Biochemist: What is the target, and where does the binder sit on it?

Structural biologist: It is a bacterial protein containing a peptidase M15A C-terminal domain. The site combines a lysine-rich loop near its N-terminus, a short strand and the adjoining helix. All structures and binding changes here come from computation, not from measurement.

Biochemist: The target sequence is: MRQKNNNRNRNSNRKRTPKKTSKISDHFSKRDFVCKDSGEFKISLGLVGALELLRSKCGNRIQILKGFQSIDSAEKAGKVSRNYHTKGVAADITIDDMNIKEAFKIAEGIEEFKGIGLNFEDNYLHVDVRKSPDRKCWVEEGKKEFDITEDNRSNYLA

The starting design, a 66-residue minibinder, is: METRRERLIRRIEREFARPARRGVLEIDESLESLETSEFLEVMIEMIRNGRLNDVFVVLRPSDDSQ

The first trial substitutes Ile27→His, Arg48→Tyr and Leu59→Tyr in the binder. How does it fare?

Structural biologist: The combination is expected to hurt. His27 packs against the target's Lys30 and Phe41, where isoleucine only grazed Phe41, and Tyr59 adds a backbone hydrogen bond to Phe41. Tyr48 gives up target Leu53 for Gly46, Ala50 and Glu112. Elsewhere, binder Glu29 loses its bond to Lys30, and binder Glu41 nears the like-charged target Asp26. These costs may outweigh the gains, but no single substitution can be blamed.

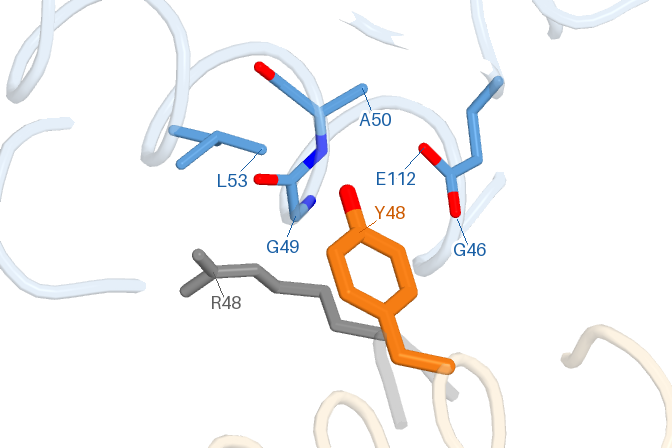
Arg48→Tyr beside target Gly46, Gly49, Ala50, Leu53 and Glu112, with the old side chain gray, the new one orange and target residues blue. Throughout, dashed lines are the polar contacts of just the one model drawn; the discussion ignores those that don't recur across predictions.

Biochemist: What about Arg48→Ser, Asp54→Trp and Val55→Gln?

Structural biologist: That variant is predicted to bind far more weakly, and cannot be placed reliably on the target. In the reference, meaning the best design so far, Arg48 lies against the target helix, Asp54 hydrogen-bonds to target Ser44 and the backbone of Leu45 and Gly46, and Val55 pairs backbones with Leu45. A small carboxylate suits the exposed amides at the start of a helix, and tryptophan probably cannot take over that role.

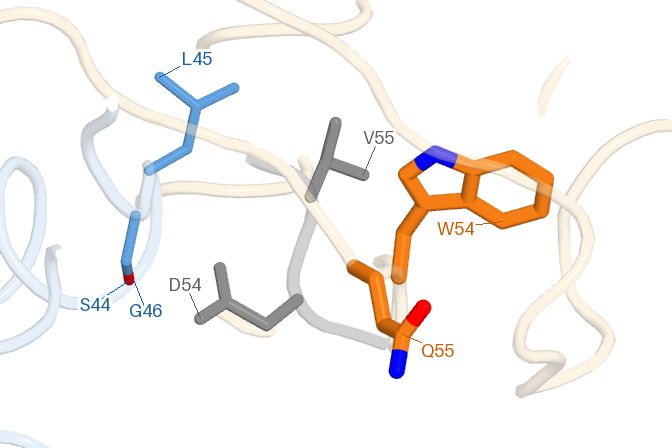
Val55→Gln and Asp54→Trp near target Ser44, Leu45 and Gly46, with the variant laid onto the earlier pose.

Biochemist: And Ile44→Ser, Val55→Tyr and Val57→Ile?

Structural biologist: Together they underperform in silico. The pose shifts, and Ser44, on the binder's second helix, hydrogen-bonds to target Asp26 where isoleucine packed against Leu45 and Val48. Tyr55 keeps its backbone bond but no longer packs on Leu45, and binder Leu40 leaves Ile24 and Leu45. Although Ile57 adds contact with target Ile24 and Ile43, the disturbed hydrophobic cluster is a plausible cost.

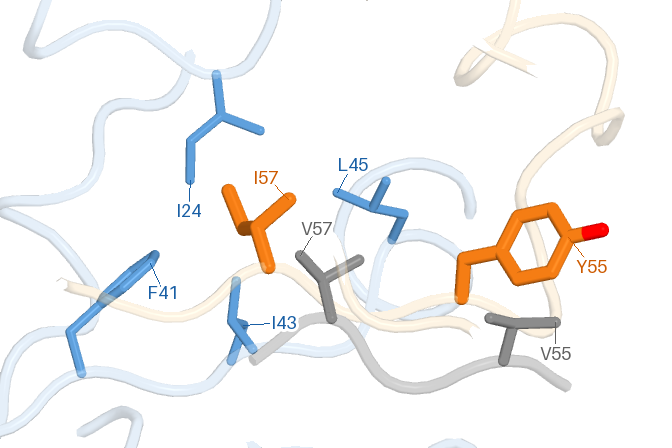
Val57→Ile and Val55→Tyr with target Ile24, Phe41, Ile43 and Leu45.

Biochemist: What does Glu29→Asp do, in the binder's loop?

Structural biologist: It is predicted to be neutral. Glutamate hydrogen-bonded to target Lys30 through its backbone, whereas aspartate forms a salt bridge. One polar interaction replaces another, apparently at similar value.

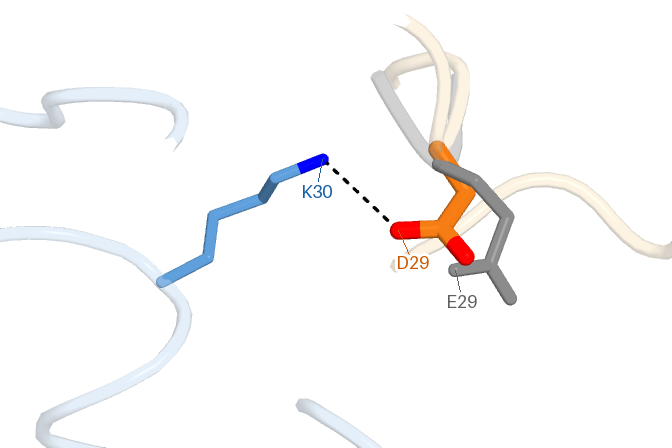
Glu29→Asp and target Lys30, with the old binder laid onto the new pose.

Biochemist: Further along that loop, Glu32→His?

Structural biologist: This substitution is predicted to be tolerated, without a gain. Glutamate touched target Lys20 and Thr21, bonding to the latter's backbone. In a shifted pose, histidine rests on Ser22 and hydrogen-bonds to Lys30 and the Lys23 backbone, while binder Glu29 loses its Lys30 bond. The exchanges seem to cancel.

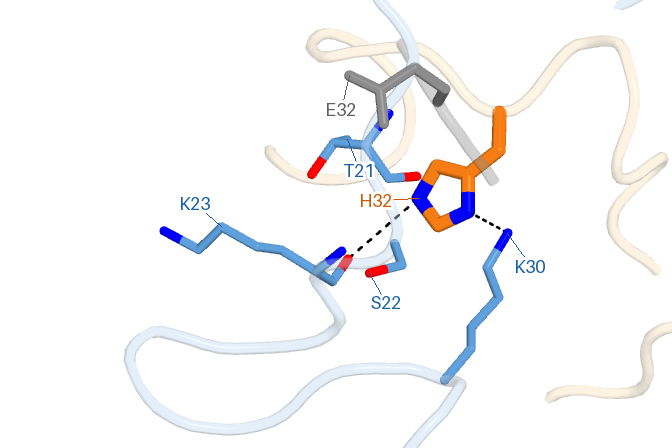
Glu32→His with target Thr21, Ser22, Lys23 and Lys30, the old binder laid onto the new pose.

Biochemist: How do Ile44→Ala, Asp54→Asn and Val55→His fare?

Structural biologist: They are predicted to be severely damaging, leaving no dependable pose. Alanine is probably too short to cover target Leu45 and Val48, asparagine removes the charge facing the start of the target helix, and histidine replaces a compact hydrophobic neighbour of Leu45. Their separate shares are unknown.

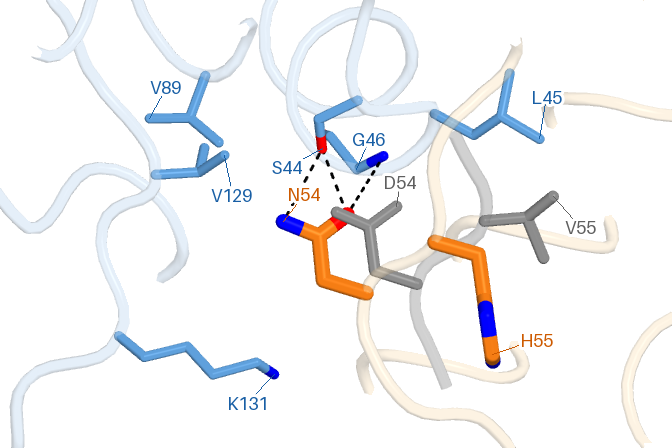
Asp54→Asn and Val55→His with target Ser44, Leu45, Gly46, Val89, Val129 and Lys131.

Biochemist: And Glu32→Leu?

Structural biologist: It outperforms the reference in silico, so Leu32 is carried forward. Leucine packs against target Ser22 in place of glutamate's contacts with Lys20 and Thr21. Binder Glu29 now packs against Lys30 instead of bonding through its backbone, and binder Leu40 leaves Leu45. A nonpolar side chain may settle more easily against this loop, but the contacts do not clearly explain the gain.

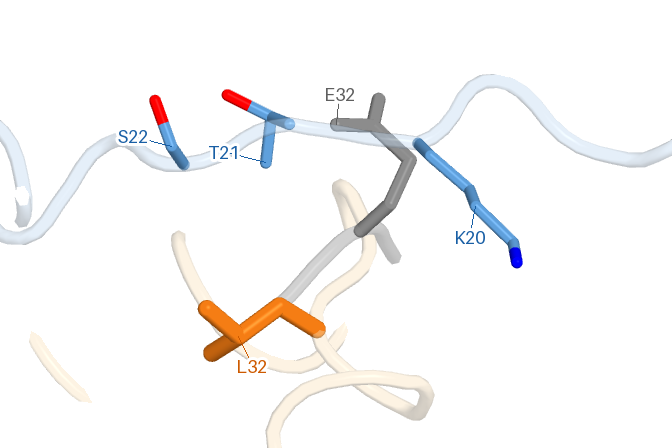
Glu32→Leu beside target Lys20, Thr21 and Ser22.

Biochemist: What happens with Leu59→Val, in the binder's second strand?

Structural biologist: The variant is predicted to bind more weakly. Both side chains touch target Lys30 and Phe41, but the backbone hydrogen bond that Leu59 makes with Phe41 in this reference disappears. The end of the strand pairing may loosen in this setting.

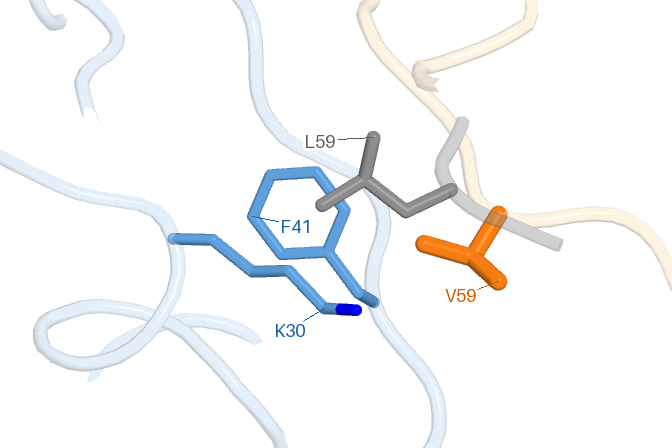
Leu59→Val with target Lys30 and Phe41.

Biochemist: And Leu34→Glu, early in the second helix?

Structural biologist: No real change is predicted. Glutamate retains the backbone bond and packing with target Lys19, though it loses Thr21, and binder Val55 slips off Leu45. The main chain seems to matter more here than the side chain.

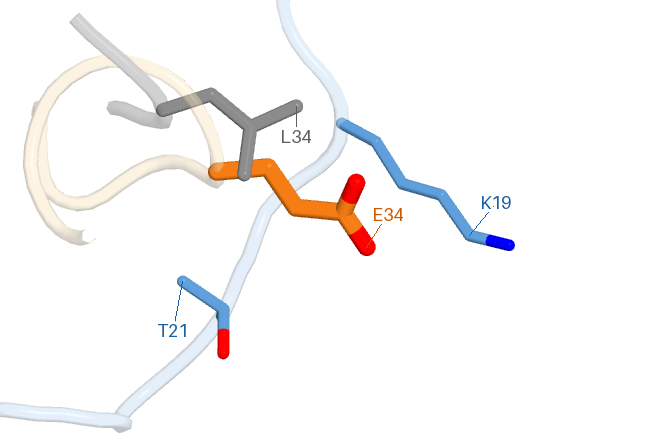
Leu34→Glu near target Lys19 and Thr21.

Biochemist: What about Ile47→Leu, later in that helix?

Structural biologist: That is predicted to be strongly deleterious. Either isomer packs on target Leu45. Binder Leu40 regains Leu45, while Glu29 loses its packing on target Lys30 and Arg48 on Gly49. Such modest changes hardly explain so large a drop, though isoleucine's branching near the backbone may provide a fit that leucine cannot.

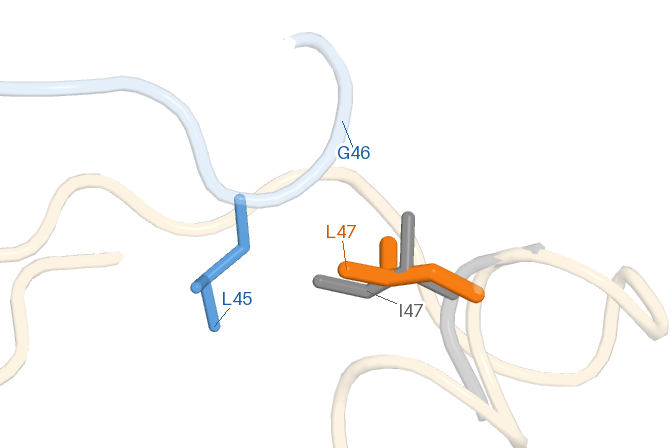
Ile47→Leu with target Leu45 and Gly46.

Biochemist: The next trial combines Glu15→Phe, Ser37→Lys and Phe56→His.

Structural biologist: This set is predicted to bind more tightly, and all three join Leu32 in the reference. Ser37 hardly reached the target, whereas Lys37 lies along its Lys23 and Ser25 and forms a salt bridge with Asp26. His56 keeps phenylalanine's contacts with target Lys42 and Ser44, exchanges Val89 for Ile43 and Gly88, and hydrogen-bonds to the Lys87 backbone. Position 15 has no lasting target contact either way. Binder Ser30 also gains a backbone bond to Lys20, while Val55 stops packing on Leu45. The new polar interactions are plausible contributors, but none is isolated.

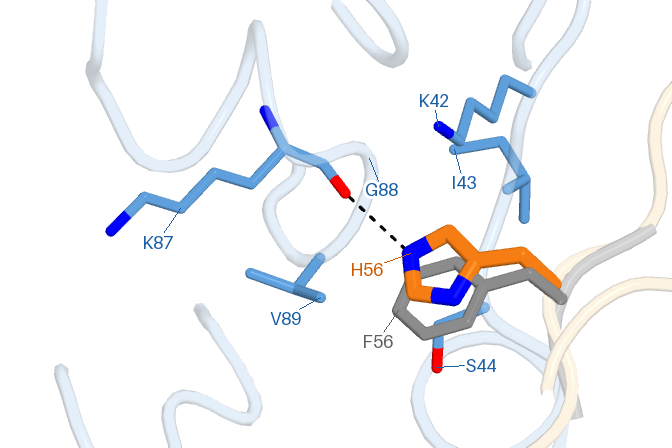
Phe56→His among target Lys42, Ile43, Ser44, Lys87, Gly88 and Val89.

Biochemist: How does Glu29→Asp behave on this background?

Structural biologist: It is again predicted to be neutral. Glu29 already forms a salt bridge with target Lys30 here, and aspartate preserves it while adding some packing. Either acid appears adequate.

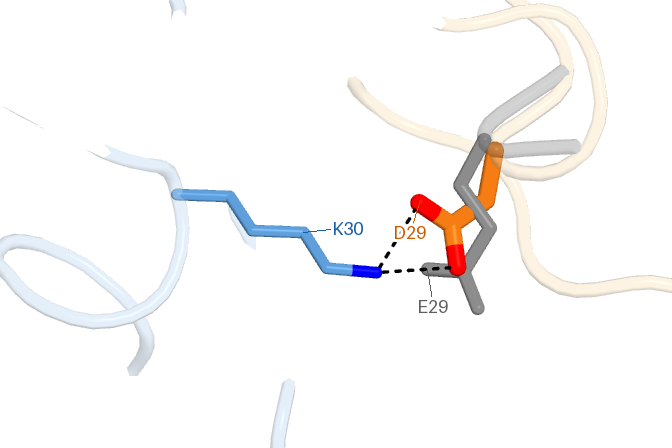
Glu29→Asp beside target Lys30.

Biochemist: And Ser33→Thr, in the binder's loop?

Structural biologist: It is expected neither to help nor to hurt. Threonine extends serine's contact with target Pro18 to Lys19 and Lys20, and binder Leu32 and Arg48 pick up packing on Thr21 and Leu53. Extra contact with this probably flexible target loop seems to be worth little.

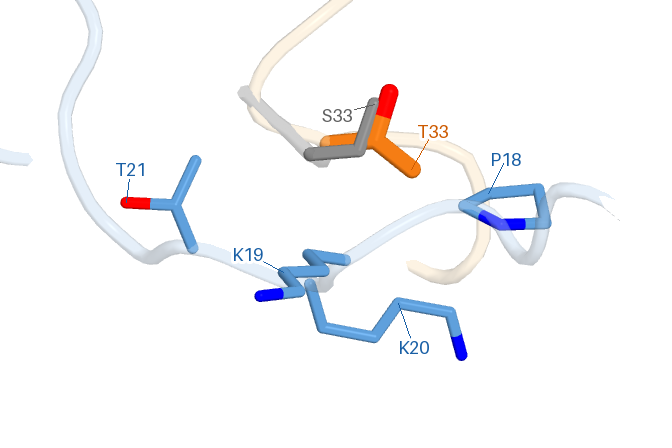
Ser33→Thr with target Pro18, Lys19, Lys20 and Thr21.

Biochemist: What of Glu41→Thr, Asn53→Pro and Val58→Ile?

Structural biologist: They match the reference in silico. Binder Glu41 packed on target Ser25 and bonded to the Asp26 backbone, but sat near Asp26's negative charge. Threonine largely withdraws from both, perhaps losing attraction and repulsion together. Position 53 stays clear of the target, and Ile58 touches Lys42 as valine did.

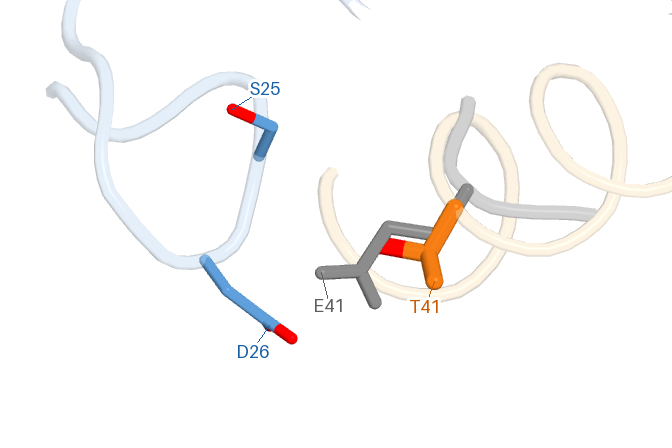
Glu41→Thr near target Ser25 and Asp26.

Biochemist: And Glu2→Leu, Val58→Ile and Leu59→Val?

Structural biologist: This group is predicted to be tolerated, with no advantage. Position 2 makes no stable target contact, Ile58 still meets Lys42, and binder Leu40 regains Leu45. This time Val59 keeps the backbone bond to target Phe41. That suggests the earlier penalty reflects lost strand pairing more than valine itself, though the background also differs.

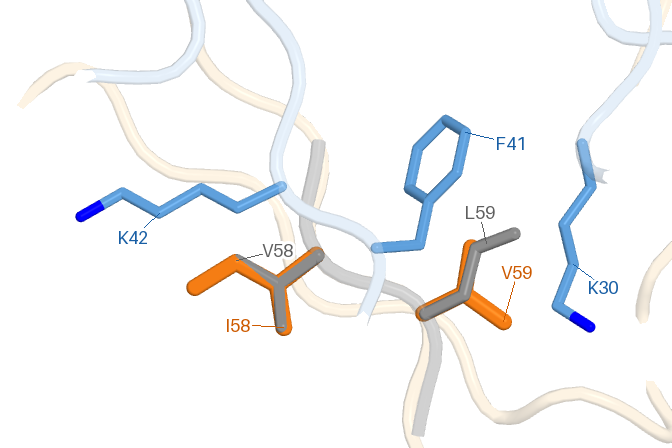
Leu59→Val and Val58→Ile with target Lys30, Phe41 and Lys42.

Biochemist: What follows from Met43→Pro, Ile44→Arg and Arg48→Leu?

Structural biologist: They are expected to hurt badly, and no trustworthy pose emerges. In the reference, Met43 and Ile44 pack on target Leu45, Ile44 also covers Val48, and Arg48 forms a salt bridge with Glu112. Proline could disrupt the binder's helix, arginine brings charge to a hydrophobic patch, and leucine cannot make the salt bridge. Any of these might contribute.

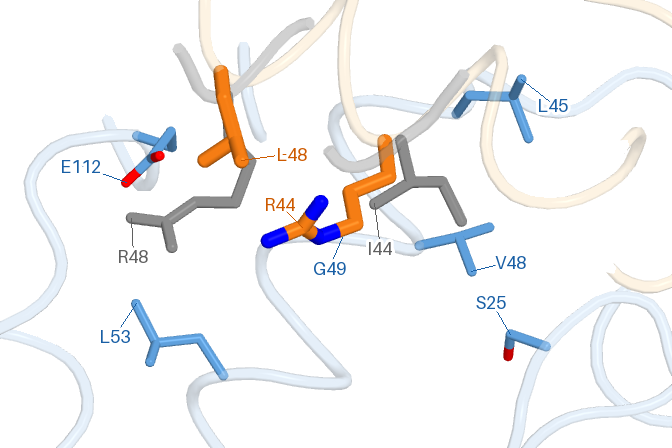
Ile44→Arg and Arg48→Leu with target Ser25, Leu45, Val48, Gly49, Leu53 and Glu112, the variant laid onto the earlier pose.

Biochemist: How about Ser33→Thr, Val58→Ile and Leu59→Ile?

Structural biologist: Predicted binding is essentially unchanged. Thr33 adds target Lys19 to Pro18, Ile58 stays on Lys42, and Ile59 preserves the packing on Lys30 and Phe41 and the backbone bond. These conservative substitutions leave the strand pairing intact, which may be enough.

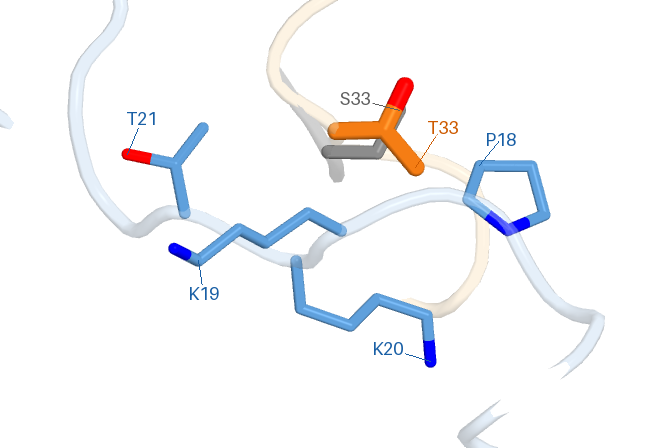
Ser33→Thr alongside target Pro18, Lys19, Lys20 and Thr21.

Biochemist: And Ser30→Phe, in the binder's loop?

Structural biologist: A large loss of binding is predicted. Serine's backbone bonded to target Lys20, while phenylalanine finds no consistent partner. The pose shifts, and binder Leu32 and Leu34 lose their backbone bonds to Thr21 and Lys19. New contacts, including a salt bridge from binder Glu26 to Lys42, evidently do not compensate. The bulky ring probably prevents the two loops from lying together.

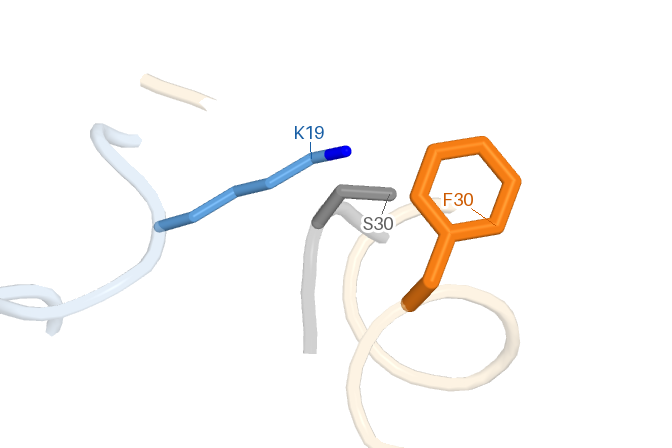
Ser30→Phe and target Lys19, with the old binder laid onto the new pose.

Biochemist: What does Asn49→Glu do, in the second helix?

Structural biologist: It is predicted to be neutral. Neither side chain engages the target steadily, so the added charge presumably meets only solvent.

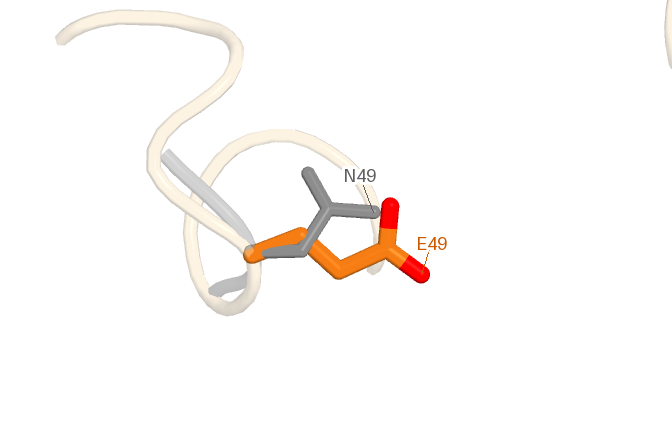
Asn49→Glu, with no target residue near enough to be drawn.

Biochemist: Which design is best overall?

Structural biologist: The one carrying Glu15→Phe, Glu32→Leu, Ser37→Lys and Phe56→His. It outperforms the starting design in silico, and its interface is predicted with confidence.

Its sequence is: METRRERLIRRIERFFARPARRGVLEIDESLLSLETKEFLEVMIEMIRNGRLNDVHVVLRPSDDSQ

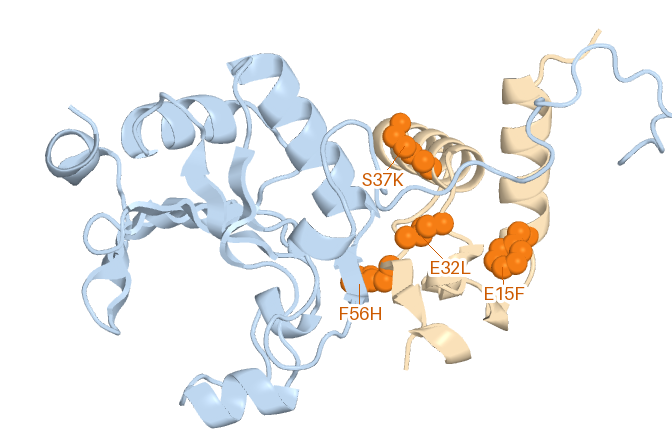
The whole final complex, with the target pale blue, the binder pale orange and side chains that differ from the start as orange spheres.

Biochemist: So what does this target want from a binder?

Structural biologist: The predictions favor hydrophobic cover for target Ile24, Leu45 and Val48, supplied by binder Leu40, Met43, Ile44 and Ile47, with isoleucine strongly preferred over leucine at 47. Beside that, binder Val55, Val57 and Leu59 pair backbones with target Leu45, Ile43 and Phe41, while Asp54 caps the target helix. Positions 58 and 59 accept similar aliphatic residues when the pairing survives.

They also favor small Ser30 and nonpolar Leu32 in a binder segment whose backbone follows target Lys19 to Thr21. Around the rim, the best design places an acid at 29 against Lys30, Lys37 against Asp26, Arg48 against Glu112 and His56 against the Lys87 backbone, though their individual worth is unresolved. They argue against bulk at 30 and, on evidence from combined substitutions only, against proline in the second helix, small or charged residues at 44, and replacing Asp54 and Val55.